# Mutating a nanobody against a PRC-barrel domain-containing protein

The target was a PRC-barrel domain-containing protein from Geodermatophilaceae, possibly a single domain of it.

Target sequence: MTADFWNFRDFRPVSAGDIDLSGFEVMGRDGSIGVVDKATNKVSASYLVVDTGDWRPHHQVILPAFTVERMDSEGRVVFVDRTRKEIEDAPDVTRAEMRAARFKDRLSGYYHGLYDTGL

Starting nanobody, numbered sequentially: QVQLVESGGGLVQTGDSLRLSCAASGRTISSYLMGWFRQAPGKERELVAAINSGGSATYYADFAKGRFTISRDNAKNMLYLRMSSLKPEDTAVYYCAAFEISPSYSPRGRKDYWGQGTQVTVSS

This is the structural model for those sequences.
């Protein structure tokens, strides 16, 4: 069974597709991850590009949309259910791969191990 | 700069309630996302609860839902965590944290502020 990490969860009454997530704070389970640079909301291709700031200088990370556990549109924050270390340990994605959107298979493999969708 | 000082921790028994306070100084916290985190010995720090700048929305970790209540008083520059139905697994150092939320700031140089922590010990 392959988990679909590339769709946002159901956040009723709010839909992530209705909100521009650019500039939102990203809060992980152990502290801030960074700030959303851009978000893509497309069926089976939804993800965040997050600027990590000082803990991973000059880096952006890709967060599959499924990592977002909850969002607060008024407060401009998304909560992800992963730690900074789990996100740091994800496969690096080069700038060329980000521009070409060529990273889903590697990141799906990594995040499968974390979410244990099992069957 | 923001300075955060936690208080209200202590030794309590299973089932007790406890109220933690976090006094902020240096700047008002009214524009900050505020949170409580905890760290037990040998474990990673984990988010307990968070509250947005206006107090209109809260987030709770699964273990905290139904037992803990986060609140803030922006006029007094205070953050609170009321904990009830405490269990031995809630034993940890509890930290207050403030996160600057501003679309006009670059992620580089954005500052997170942390208190020094207050110990909560829950005996069986």

All structures were computer models, and every effect on binding was predicted from them rather than measured.

## Pro103 to His

Carrying Pro103 to His, the binder was predicted to bind far worse than the starting design. This CDR3 proline had only grazed target Arg76, yet the mutant could not be placed reliably. Proline restricts the backbone, so it may have held the loop in shape.

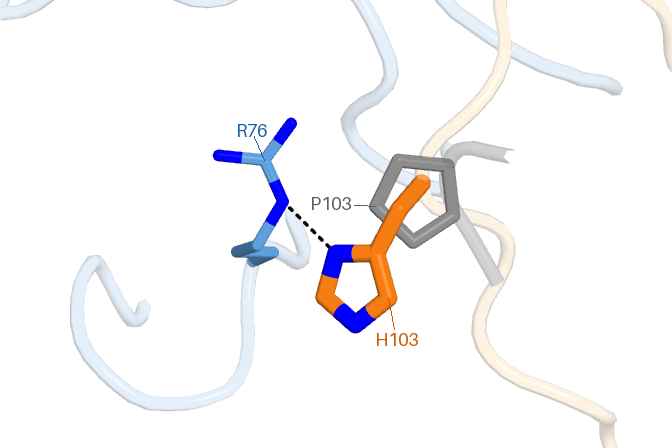
Pro103 to His near target Arg76, with the old side chain gray, the new one orange and target residues blue. Each close-up shows one of several predicted models, with close polar atoms joined by dashes; the discussion ignores those that don't recur across predictions.

## Thr58 to Met and Tyr59 to Leu

The mutant combining Thr58 to Met and Tyr59 to Leu was predicted to lose much affinity, and its pose was uncertain. In CDR2, Thr58 had made a backbone hydrogen bond to target Arg70, while Tyr59 had hydrogen-bonded to Glu69 and rested against Glu69, Arg70 and Phe79. Leucine lacks tyrosine's ring and hydroxyl, a plausible cost, though neither mutation was tested alone.

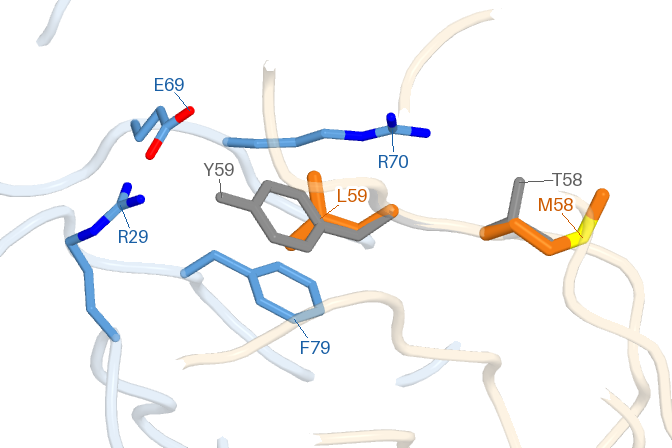
Thr58 to Met and Tyr59 to Leu, overlaid on the earlier pose beside target Arg29, Glu69, Arg70 and Phe79.

## Phe99 to Met

Changing Phe99 to Met sharply lowered predicted affinity. The CDR3 ring had lain against target Met27 and Ser32, and no dependable pose emerged without it. Methionine is hydrophobic too, but its flexible chain probably could not replace a broad, flat surface.

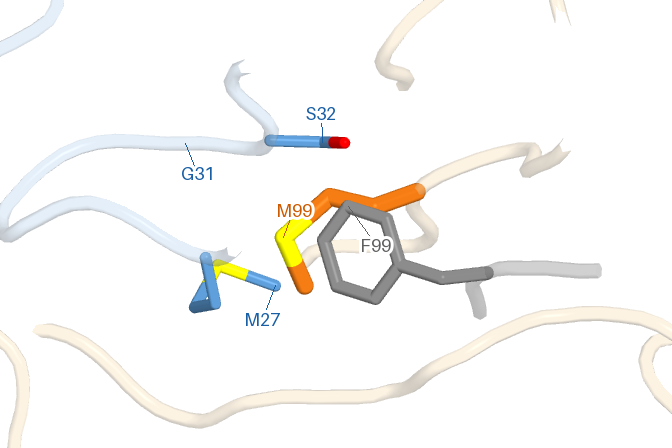
Phe99 to Met beside target Met27, Gly31 and Ser32.

## Ser53 to Gly and Pro107 to Ala

The computed effect of Ser53 to Gly with Pro107 to Ala was favorable, and both entered the working design. CDR2 position 53 had no lasting target contact either way, and Ala107 in CDR3 kept proline's packing against target Val35 and Asp51. Binder Tyr105 gained contact with target Ser22 and binder Arg110 with Val35, while binder Leu47 lost its packing on Arg29. Added flexibility may have let the loops settle, but either mutation could have been responsible.

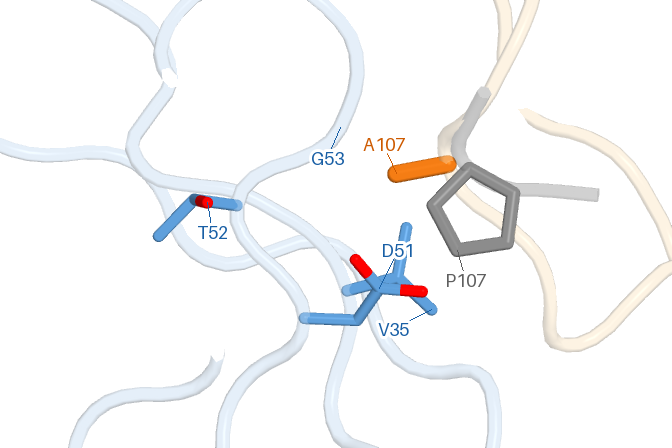
Pro107 to Ala beside target Val35, Asp51, Thr52 and Gly53.

## Ser102 to Gly and Arg108 to Gln

When Ser102 to Gly and Arg108 to Gln were introduced into CDR3, predicted binding was greatly weakened. Position 102 still just brushed target Gly23. Arg108 had skimmed target Gly53, Asp54 and His58, whereas glutamine hydrogen-bonded to the Thr52 backbone and packed against His58. Despite these new contacts, removing a positive charge near Asp54 may have hurt, as may the approach of binder Asp62 to the like-charged target Glu69.

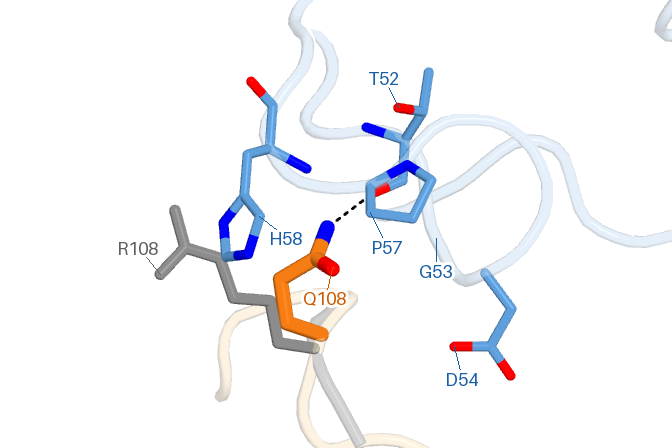
Arg108 to Gln among target Thr52, Gly53, Asp54, Pro57 and His58.

## Tyr105 to Ser and Asp112 to Trp

With Tyr105 to Ser and Asp112 to Trp in CDR3, the modelled binder fell far short of the working design and had no convincing pose. Tyr105 had leaned on target Ser22 and Gly23, and Asp112 had lightly touched Ser32 and Arg84. Tryptophan may have been too bulky, but its effect could not be separated from the serine's.

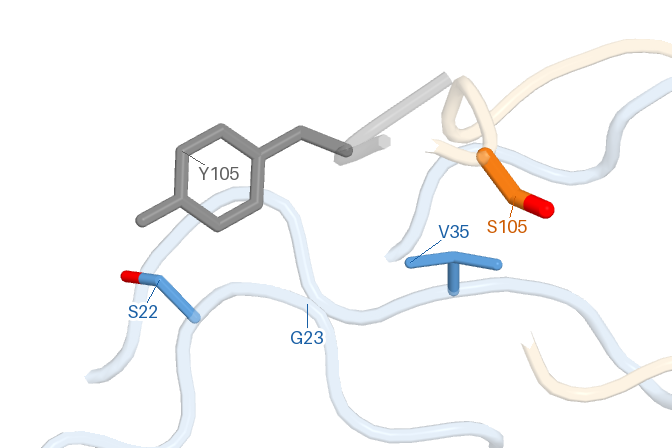
Tyr105 to Ser, overlaid on the earlier pose near target Ser22, Gly23 and Val35.

## Ser106 to Gly

Carrying Ser106 to Gly, the binder was expected to bind much more weakly than the working design. This CDR3 serine had only a glancing contact with target Asp51, too little to explain why the mutant's placement became unreliable. Its side chain may have helped organize the loop.

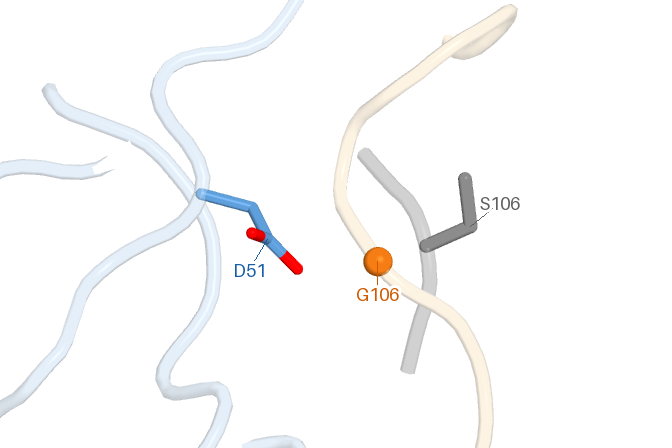
Ser106 to Gly near target Asp51.

## Asn52 to Leu and Tyr105 to Gln

The mutant with Asn52 to Leu and Tyr105 to Gln roughly preserved predicted affinity and was not carried forward. In CDR2, leucine traded a hydrogen bond to target Asp72 for packing against Asp72, Gly75, Val77 and Phe79. Gln105 lost tyrosine's contacts with target Ser22 and Gly23.

Elsewhere, binder Glu46 formed a salt bridge with target Arg29 and binder Phe99 reached Gly31, while binder Leu33 and Ile101 left target Val77 and Glu25, respectively. Gains and losses may have cancelled.

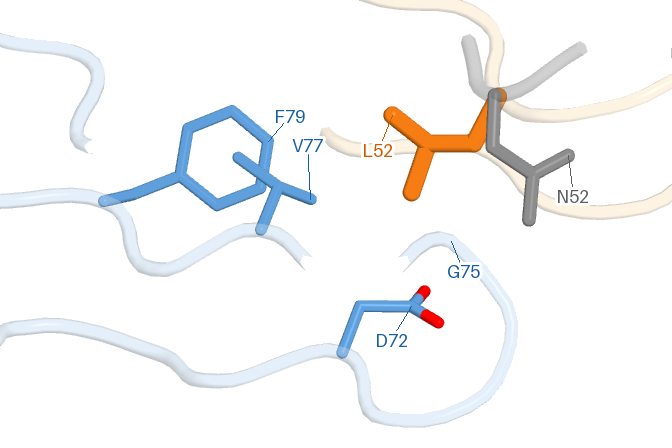
Asn52 to Leu beside target Asp72, Gly75, Val77 and Phe79.

## Phe99 to Ala

Changing Phe99 to Ala caused a steep drop in computed affinity and left the binding mode unresolved. A lone methyl group presumably could not cover target Met27 and Ser32 as the ring had.

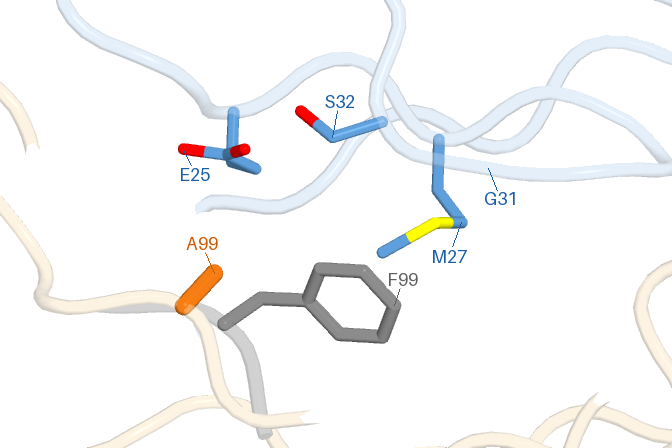
Phe99 to Ala near target Glu25, Met27, Gly31 and Ser32.

## Phe99 to Arg and Ser106 to Ala

The predicted effect of Phe99 to Arg with Ser106 to Ala was strongly unfavorable, and no trustworthy pose resulted. Arginine put a charge where the ring had met target Met27 and Ser32, while alanine removed a hydroxyl near target Asp51. Both positions had already been sensitive alone, so either could have accounted for the loss.

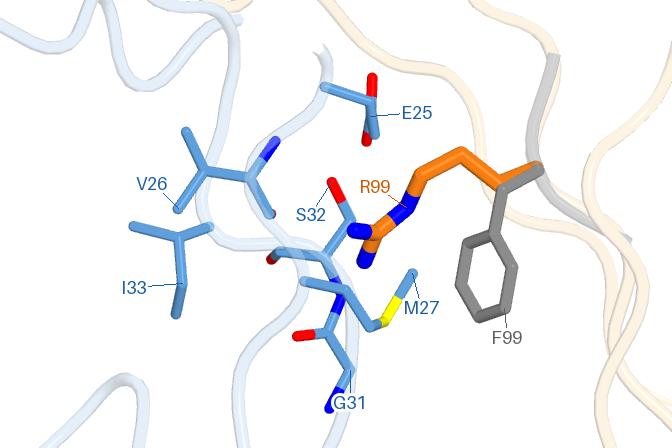
Phe99 to Arg, overlaid on the earlier pose near target Glu25, Met27, Gly31 and Ser32.

## Asp112 to His

When Asp112 to His was introduced, predicted binding improved, and this mutant became the working design. Aspartate had grazed target Ser32 and Arg84, whereas histidine grazed Glu25 and Ser32. Binder Asn52 also gained packing against target Asp72. Removing a negative charge near Glu25 probably helped, although the earlier tryptophan mutant cautioned against assuming that any uncharged residue would do.

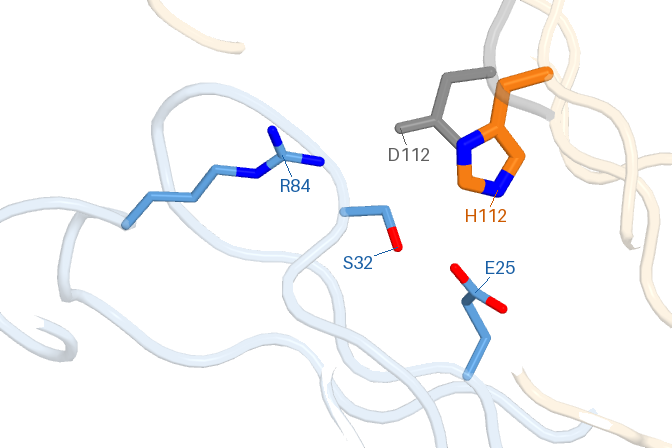
Asp112 to His near target Glu25, Ser32 and Arg84.

## Leu33 to Tyr and Ser56 to Tyr

With Leu33 to Tyr and Ser56 to Tyr in place, the binder was predicted to underperform the working design. In CDR1, Leu33 had packed on target Val77, and tyrosine added Asp72, Gly75 and Phe79, with a hydrogen bond to Asp72. In CDR2, Tyr56 kept serine's hydrogen bond to target Glu74 and also packed against it.

Binder Arg108 gained a hydrogen bond to target His58, but binder Asn52 and Ala57 lost their packing on Asp72. The larger rings may have displaced neighbors that already fitted well.

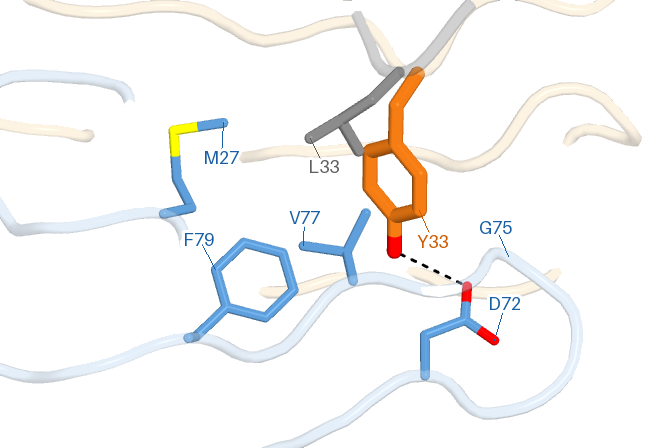
Leu33 to Tyr among target Met27, Asp72, Gly75, Val77 and Phe79.

## Phe99 to Glu

Carrying Phe99 to Glu, the binder was modelled as binding far worse than the working design, with no settled position on the target. Besides giving up the ring against target Met27 and Ser32, the mutation put a negative charge near target Glu25, probably compounding the loss.

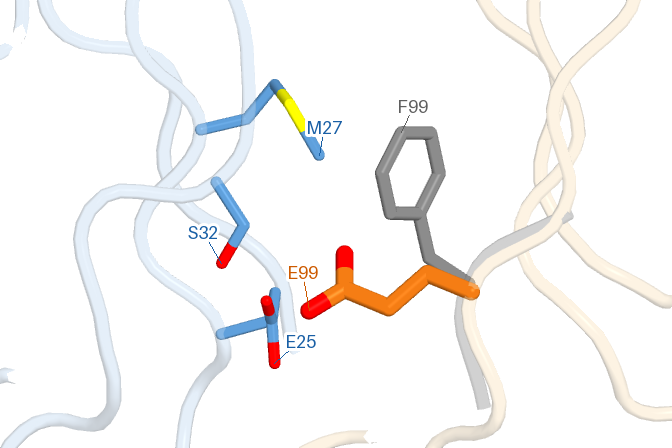
Phe99 to Glu, overlaid on the earlier pose near target Glu25, Met27 and Ser32.

## Ser56 to Asp and Glu100 to Phe

The mutant pairing Ser56 to Asp with Glu100 to Phe had much lower predicted affinity. Asp56 replaced a hydrogen bond to target Glu74 with a close approach of like charges, a likely penalty. In CDR3, Glu100 had brushed target Glu25, and phenylalanine found no consistent partner. Binder Ile101 gained target Arg76, but binder Asn52 and Ala57 lost packing on Asp72, as did binder Ala107 on Val35.

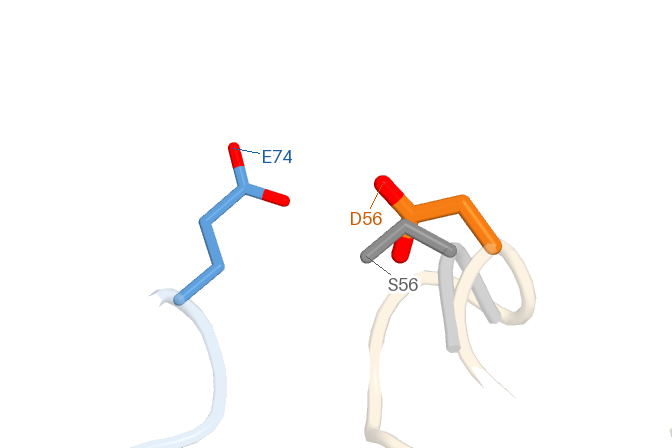
Ser56 to Asp beside target Glu74.

## Phe99 to Leu

Changing Phe99 to Leu markedly lowered expected affinity. Leucine packed against target Glu25 instead of Met27 and Ser32, and binder Asp62 came near the like-charged target Glu69. As with methionine, hydrophobicity alone seemed insufficient without the ring's shape.

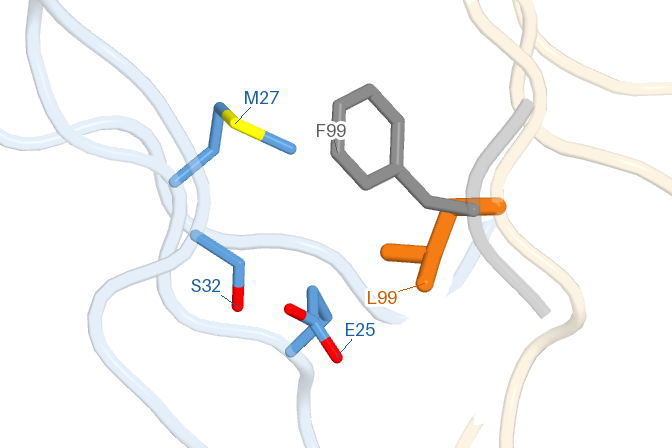
Leu99 and the Phe99 it replaced, beside target Glu25, Met27 and Ser32.

## Ser102 to Asp and Tyr105 to Lys

The computed effect of Ser102 to Asp with Tyr105 to Lys was favorable, and both joined the working design. Neither new CDR3 residue held a persistent target contact, and tyrosine's packing on target Gly23 disappeared, so these contacts did not explain the gain. The charges may have influenced loop shape or longer-range attraction.

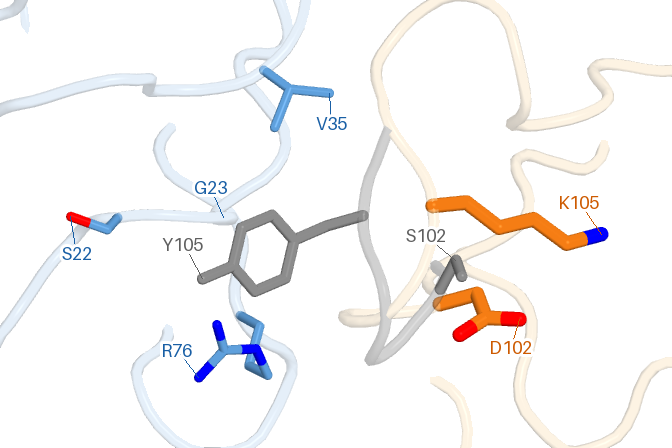
Ser102 to Asp and Tyr105 to Lys near target Ser22, Gly23, Val35 and Arg76.

## The resulting design

The best design carried Ser53 to Gly, Ser102 to Asp, Tyr105 to Lys, Pro107 to Ala and Asp112 to His. It was predicted to bind far better than the start, with a confidently modelled interface.

Final sequence: QVQLVESGGGLVQTGDSLRLSCAASGRTISSYLMGWFRQAPGKERELVAAINGGGSATYYADFAKGRFTISRDNAKNMLYLRMSSLKPEDTAVYYCAAFEIDPSKSARGRKHYWGQGTQVTVSS

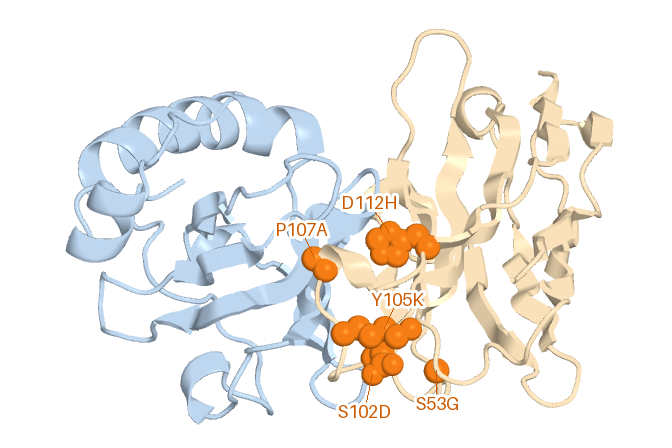
The final complex, with the target pale blue, the binder pale orange and the mutated side chains as orange spheres.

## What the target wanted from a binder

Most clearly, the predictions favored phenylalanine at binder position 99, against target Met27 and Ser32. Around it, they favored positive or hydrogen-bonding side chains facing the target's acids. In the final model, binder Arg108 formed a salt bridge with target Asp54 and binder Arg110 with Glu25, to which binder His112 also hydrogen-bonded. Small Ala107 sufficed against target Val35 and Asp51.

In CDR2, the favored design kept polar Asn52, Ser56 and Tyr59 hydrogen-bonded to target Asp72, Glu74 and Glu69, respectively. Hydrophobic binder residues supplied packing, with Leu33 on target Val77, Phe37 on Asp30 and Gly31, and Leu47 and Ala50 on Phe79, though only Leu33 among these was varied.

The predictions argued against replacing binder Phe99, Pro103 or Ser106. Less certainly, since these mutations came in pairs, they discouraged losing Tyr59 or Arg108, placing an acid opposite target Glu74, and crowding the Asp72 region with large rings.